# Editing a nanobody against the copper chaperone PCu(A)C

The target was the copper chaperone PCu(A)C from Flavobacteriaceae, possibly a single domain of it: MTMKKTIATIILWIAFIGVSHAQEGTLFDYQIQKLDSVNYEMQFQLFNTANVQFIEVKFLEQGNELAMNVASLNQKKDGKFYLSCDGDEKMVSPGEMTMNFTHDFGMLQEHSVMVRLLDKDFNLIDSYQKVIEY

The starting binder was a nanobody: EVQLVESGGGVVQPGGSLRLSCAASGFTFEVLRMSWVRQAPGKGPEWVSSINGDGSRTYYADSVKGRFTISRDNSKNTLYLQMNSLRPEDTALYYCAREERRDGETVYKSSQGTLVTVSS

Predicted complex (target, then binder):
Amino acid sequence: MTMKKTIATIILWIAFIGVSHAQEGTLFDYQIQKLDSVNYEMQFQLFNTANVQFIEVKFLEQGNELAMNVASLNQKKDGKFYLSCDGDEKMVSPGEMTMNFTHDFGMLQEHSVMVRLLDKDFNLIDSYQKVIEY
Amino acid sequence: EVQLVESGGGVVQPGGSLRLSCAASGFTFEVLRMSWVRQAPGKGPEWVSSINGDGSRTYYADSVKGRFTISRDNSKNTLYLQMNSLRPEDTALYYCAREERRDGETVYKSSQGTLVTVSS
């Protein structure tokens, strides 16, 4: 129940923030799962992959950046998508991707999470920020 | 005109070290986050490291933590990457990138990168 409610809330927030200015740029839905004391997995979907090269995810506490990771998304000549992160590359569907984080957040039970979608030249395509509770 | 010019690449044996530099001009360097990105042959780009404008915060991909150190000298408008304990899988074209700053600003990238080859 809580996970389904959290997912619905995340989807609504993303769609609402993006709808008025970026109808074609309502770009993704995501959730974050804590796997153990320091390991987290973000699951996400890109609804529009046009020009997206980097997916930057930052964890914030009162404006302070606690952790950051960046994945790259590439479409190879076979027409398939590959996600590269932390020295690993795997074949993915843009509608079902994952990205991992390792960081000791201590006693924090929620984070402000910022996601930036960037093109090959690090130009901003779109950005999102919301609170994720664990 | 925004310019980023990388240097310091070369051929080195496994376990060796290199120091990369990125000379920046044409923008207010000290207020922007800077990043290193690498691209190995036949693979897509991979983010390596970032540093905020005043240098107080640094971030690393897990694959390079403990081996690479990002730094900047704002008086020289220069970004650095110290690479230690190099491995064959670090072989790539390395380039620096700046943070996109604001709406309407056209970002011009003319970076050619600097090649690092780690091999026996």
């Amino acid at each position: 129940m809580t996970m389904k409610k959290t997912i619905a809330t995340i989807i609504l927030w993303i769609a609402f923030i993006g709808v008025s200015h970026a109808q074609e740029g309502t770009l993704f839905d995501y959730q974050i799962q804590k796997l153990d004391s320091v390991n987290y997995e973000m699951q996400f979907q890109l609804f529009n992959t046009a020009n997206v090269q980097f997916i930057e995810v930052k964890f914030l506490e009162q404006g302070n950046e606690l952790a950051m990771n960046v994945a790259s998304l590439n479409q190879k000549k076979d027409g398939k998508f590959y996600l590269s992160c932390d020295g690993d590359e795997k074949m993915v569907s843009p509608g079902e991707m994952t990205m991992n984080f390792t960081h000791d957040f201590g006693m924090l039970q929620e984070h402000s999470v910022m996601v930036r979608l960037l093109d090959k030249d690090f130009n901003l395509i779109d950005s999102y920020q919301k609170v994720i509770e664990y | 005109e925004v310019q980023l010019v990388e240097s310091g690449g070369g051929v080195v044996q496994p376990g060796g070290s290199l120091r990369l530099s990125c000379a920046a001009s044409g923008f207010t360097f000290e207020v922007l986050r800077m990043s290193w990105v690498r691209q190995a042959p036949g693979k897509g780009p991979e983010w390596v490291s970032s540093i905020n404008g005043d240098g107080s915060r640094t971030y690393y991909a897990d694959s390079v933590k403990g081996r690479f150190t990002i730094s900047r000298d704002n008086s020289k408008n220069t970004l650095y990457l110290q690479m230690n304990s190099l491995r064959p899988e670090d072989t790539a074209l390395y380039y620096c990138a700046r943070e996109e700053r604001r709406d309407g600003e056209t970002v011009y990238k003319s970076s050619q990168g600097t090649l690092v080859t780690v091999s026996s």

The site comprised target strands carrying hydrophobic F54, M68 and V70 and charged E56, K58, E65 and R116, together with loops at D86–G87 and K120–N123. Numbering is sequential along each chain and follows no antibody scheme. Binding was never measured; all structures and outcomes here were computed. Each step edited the working design, the best one up to that point.

## Step 1: S50V and K109Y

The S50V, K109Y variant was predicted to bind far less well than the starting design. Binder S50 had grazed target M68, and K109 had rested against target D121. The variant could not be placed on the target with confidence, so there were no new contacts to interpret and neither edit could be singled out. Both were discarded.

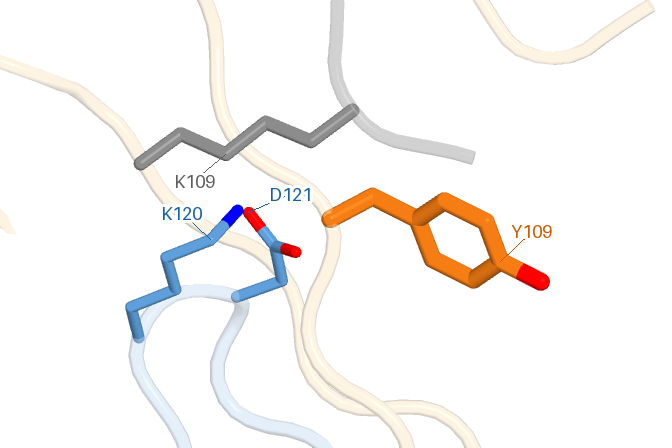
K109Y near target K120 and D121, with the variant laid onto the earlier pose, the old side chain gray, the new one orange and target residues blue. The close-ups each come from a single predicted structure, whose polar contacts are dashed; the text goes by what most predictions agree on, which may be fewer bonds.

## Step 2: R33Q and V107R

In a word, the prediction for R33Q with V107R was better. Binder R33 had formed a salt bridge with target E65 but lay near the positive target K58. Neutral glutamine, both a donor and an acceptor, hydrogen-bonded to target E56 and K58. R107 kept valine's contact with target N123, adding salt bridges to target E24 and D119 and a hydrogen bond to the target L124 backbone. Either edit could have helped, and both were kept.

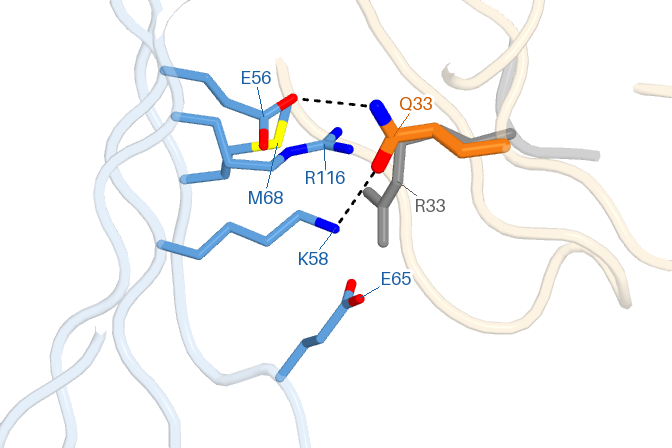
R33Q among target E56, K58 and E65.

## Step 3: R57K and R107K

As a result of R57K and R107K, predicted affinity increased. Binder K57 preserved the hydrogen bond to the target E65 backbone. K107 still lay against target N123 but gave up arginine's salt bridges and hydrogen bond, suggesting that these were dispensable. Binder S50 settled against target M68, although the contacts did not clearly explain the gain. Both lysines entered the working design.

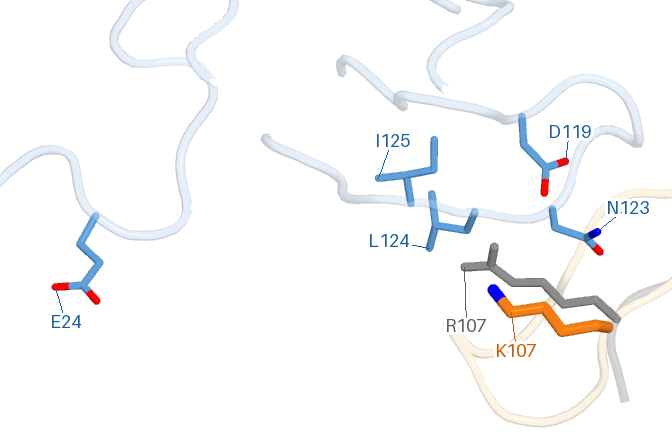
R107K with target E24, D119, N123 and L124.

## Step 4: T106I and Y108G

After T106I and Y108G, the binder was expected to bind more loosely. Position 106 had no lasting target contact with either side chain, and position 108 kept its backbone hydrogen bond to target N123. Binder E46 even gained a hydrogen bond to the target G87 backbone, leaving the decline unexplained. The pair was dropped.

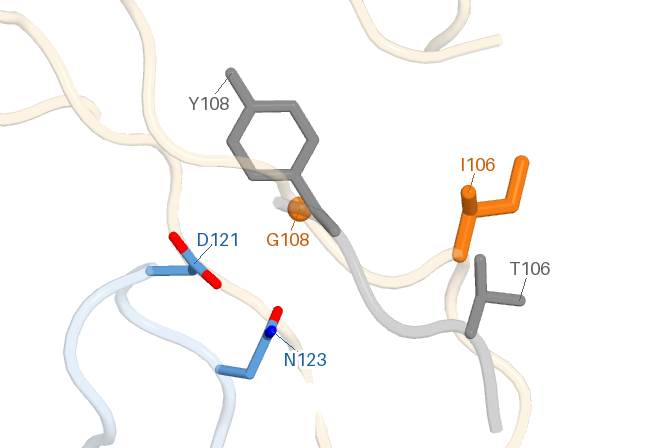
Y108G and T106I with target D121 and N123.

## Step 5: M34D and Y108G

The M34D, Y108G variant outperformed the working design in modelled binding. Neither residue at position 34 made steady contact with the target, and G108 retained the backbone bond to target N123. Binder E46 again reached target G87, while E99 came against target F122 and near the like-charged target E56. Binder S50 eased away from target M68, and E100 released target L124.

Since Y108G had now accompanied both a loss and a gain, its partner appeared to matter, perhaps by altering the binder's loop shapes. Both edits were carried forward.

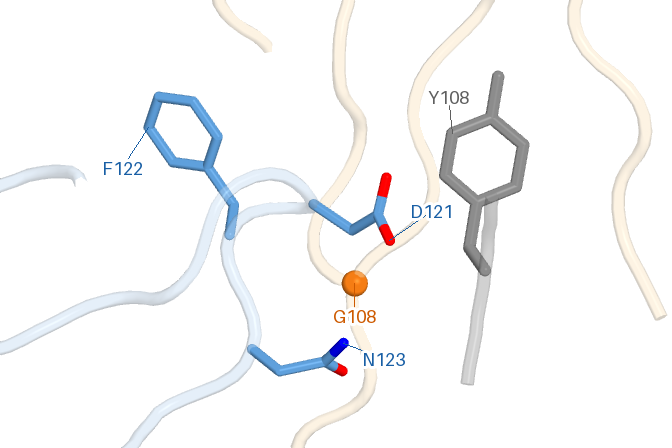
Y108G beside target D121, F122 and N123, with the old binder laid onto the new pose.

## Step 6: S35K and G108R

The computed verdict on S35K with G108R was far worse. Binder K35, like serine, touched target F122. R108 contacted target F122 and N123 but traded its backbone bond with N123 for a bond to the F122 backbone, and brought positive charge near target R116. Binder Q33 lost its bond to target E56, and E99 left F122. Charge repulsion or crowding around the aromatic ring may have contributed. Neither edit was kept.

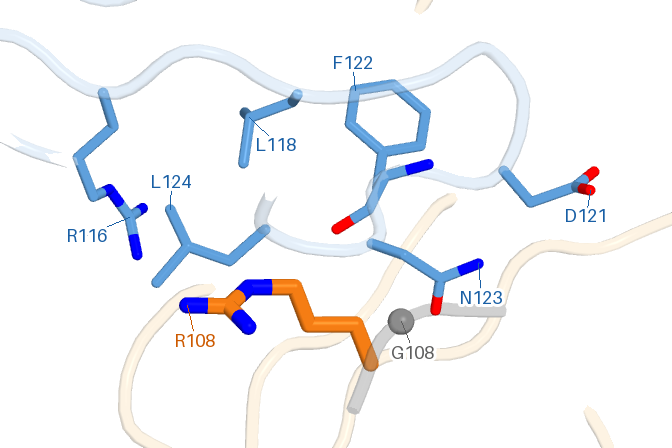
G108R near target R116, F122 and N123.

## Step 7: Y59V and G108N

With Y59V and G108N, predicted affinity fell sharply. Binder V59 still met target M68 but lacked tyrosine's hydrogen bond to target E65 and contact with A67. N108 engaged target F122 in place of N123. Binder S35 and E99 lost F122, and the backbone pairing of binder K109 with target D121 broke, suggesting a displaced binder loop. The working design stood.

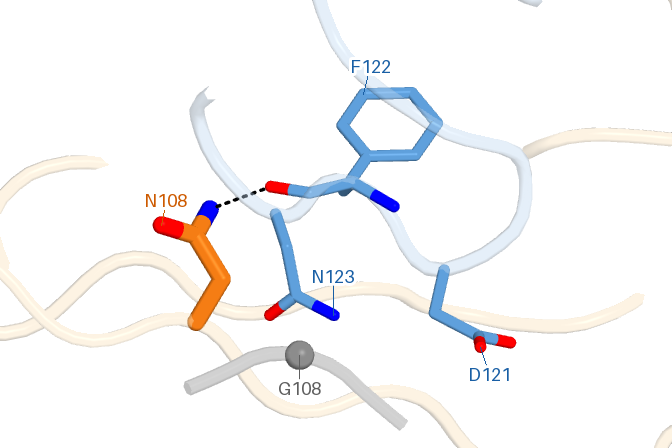
G108N beside target D121, F122 and N123.

## Step 8: S35N and E99Q

After S35N and E99Q, the binder was expected to bind much as before. Both positions stayed against target F122. Q99 replaced the salt bridge to target R116 with a hydrogen bond, bonded to the F122 backbone and removed a negative charge near target E56. Binder T106 also reached target L124. These gains and losses may have cancelled, and the edits were not adopted.

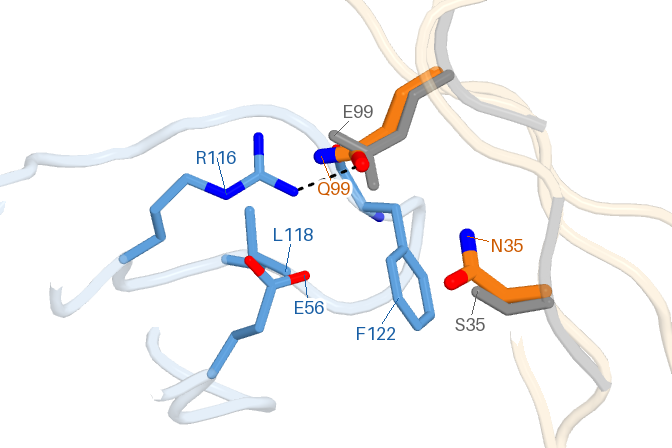
E99Q and S35N with target E56, R116 and F122.

## Step 9: Y59A and K107I

Predicted binding of the Y59A, K107I variant paralleled that of the working design. Alanine retained target M68 while losing E65 and A67, and isoleucine, like lysine, only brushed target N123. Tyrosine's extra contacts therefore seemed expendable, making their loss alone an unlikely explanation for step 7. The working design was unchanged.

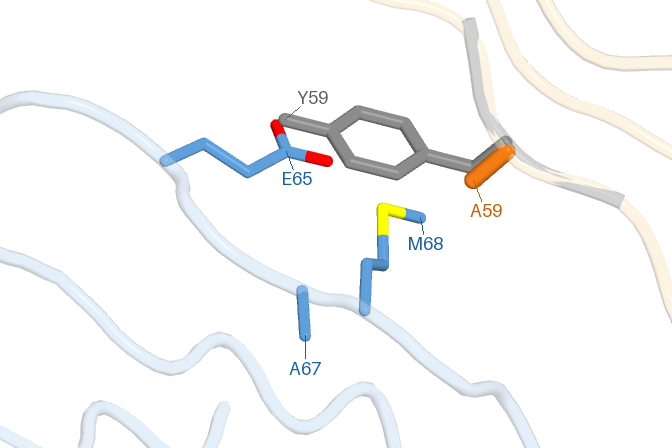
Y59A near target E65, A67 and M68.

## Step 10: K57N and D103N

The modelled effect of K57N with D103N was, in a word, neutral. Binder N57 lost lysine's packing against target E65 but still hydrogen-bonded to its backbone, an interaction that needs no charge. Position 103 made no lasting target contact before or after. Neither edit was retained.

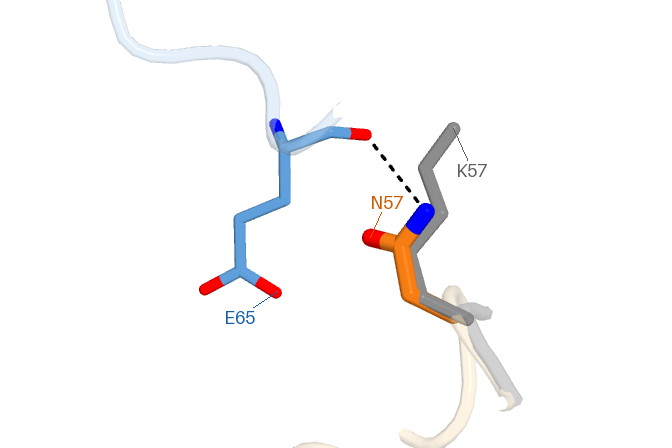
K57N beside target E65.

## Step 11: S35I and G108L

As a result of S35I and G108L, computed affinity dropped steeply. Both hydrophobic side chains touched target F122, as S35 had, but binder E99 no longer did. The backbone bonds from binder positions 108 and 109 to target N123 and D121 disappeared. Added hydrophobic bulk apparently could not replace that arrangement, and the pair was rejected.

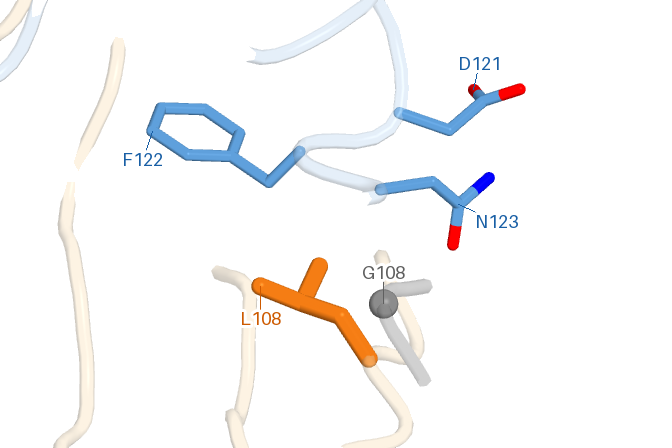
G108L with target D121, F122 and N123.

## Step 12: Q33L and S50W

After Q33L and S50W, the binder was predicted to bind far more loosely. Leucine could not supply glutamine's hydrogen bonds to target E56 and K58, and it contacted target F122 instead of M68. W50 pressed against target E65 and M68, where serine had only grazed M68. Binder Y59 lost its bond to E65, and E99 its contact with F122. Lost polar partners and crowding were both plausible causes. Both edits were set aside.

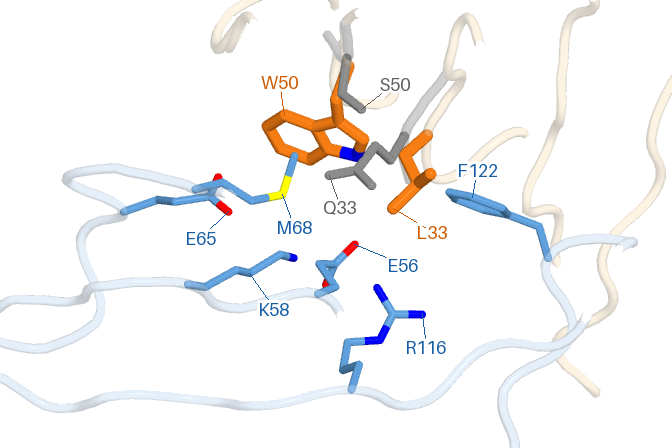
Q33L and S50W among target E56, K58, E65, M68 and F122.

## Step 13: Y59V and E99L

The Y59V, E99L variant fell far short of the working design in predicted binding. Binder V59 again held only target M68. L99 stayed against target F122 but lost the salt bridge to target R116. Because alanine at 59 had shed the same contacts without evident cost, leaving R116 unpartnered seemed the likelier cause, although a penalty specific to valine remained possible. Neither edit was kept.

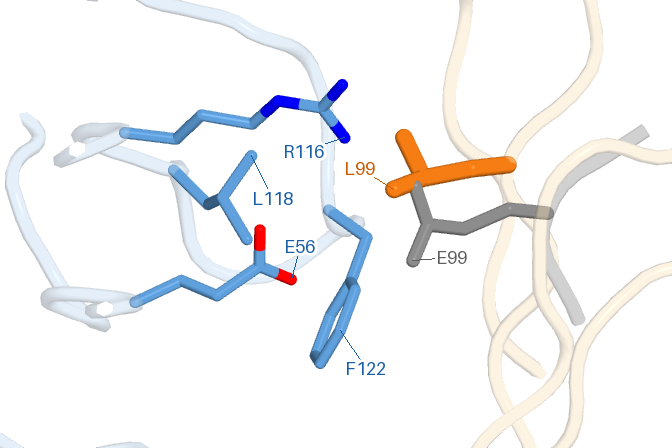
E99L near target E56, R116 and F122.

## Step 14: Q33K and E99W

In short, the prediction for Q33K with E99W was far worse. Binder K33 replaced glutamine's hydrogen bonds with a salt bridge to target E56, but returned positive charge to the vicinity of target K58. W99 lay against target R116, forfeiting both the salt bridge and the contact with target F122. Either change could have hurt, and both were discarded.

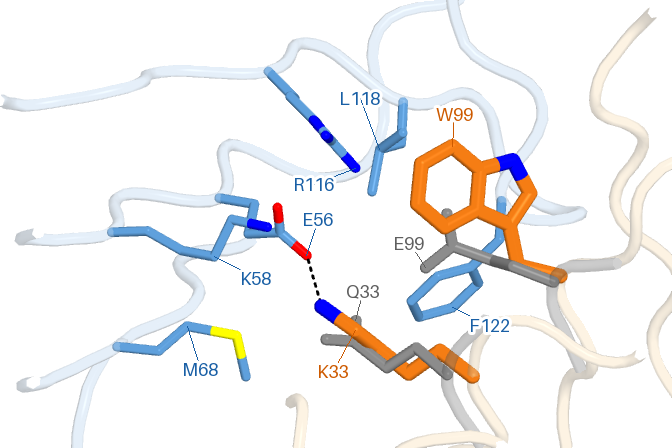
Q33K and E99W with target E56, K58, R116 and F122.

## Step 15: Y59H and E99D

With Y59H and E99D, predicted affinity held. Histidine reproduced tyrosine's hydrogen bond to target E65 and its contacts with A67 and M68. The shorter aspartate kept the salt bridge to target R116 while withdrawing from target E56 and F122. Binder K57 lost its bond to the E65 backbone. Preserving the polar roles at 59 and 99 appeared sufficient, but the edits brought no gain and were not adopted.

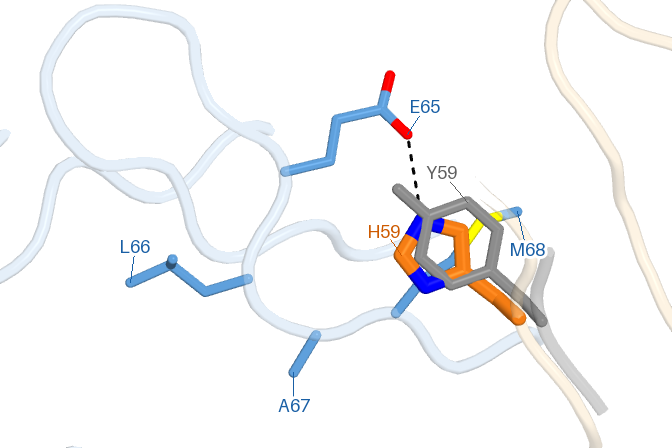
Y59H beside target E65, A67 and M68.

## What the target wants from a binder

The best design came from step 5 and was predicted to bind far better than the start. It carried R33Q, M34D, R57K, V107K and Y108G: EVQLVESGGGVVQPGGSLRLSCAASGFTFEVLQDSWVRQAPGKGPEWVSSINGDGSKTYYADSVKGRFTISRDNSKNTLYLQMNSLRPEDTALYYCAREERRDGETKGKSSQGTLVTVSS

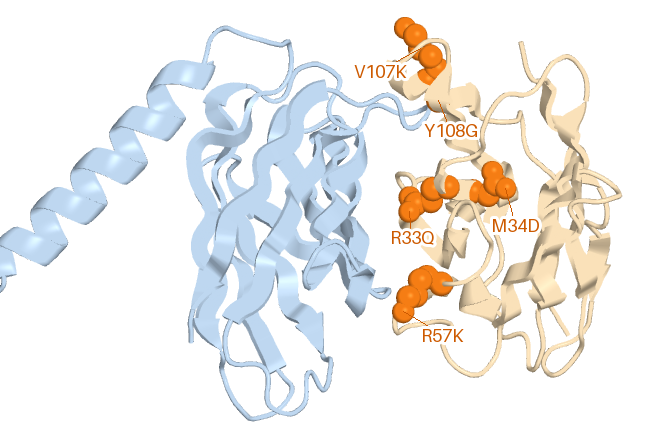
The final complex, with the target pale blue, the binder pale orange and side chains that differ from the start as orange spheres.

In the model, binder V37, P45, W47 and A97, none of them edited, covered the hydrophobic surface of target F54, M68, V70 and F122. Binder E46 and D62 met the target's D86–G87 loop.

Because edits came in pairs, preferences at single positions remain inferences. The predictions favor a neutral hydrogen-bonding side chain at binder position 33, between the opposite charges of target E56 and K58, and an acid or amide at 99 to partner target R116. They favor a small polar residue at 35, and backbone bonds from 108 and 109 to target N123 and D121, with glycine at 108 alongside D34. Positions 57, 59 and 107 appear more tolerant, although valine at 59 occurred only in much poorer variants.

The predictions argue against positive charge near target K58 or R116, hydrophobic replacements at binder 33 or 99, and extra contact with target F122 gained at the expense of the neighboring backbone hydrogen bonds.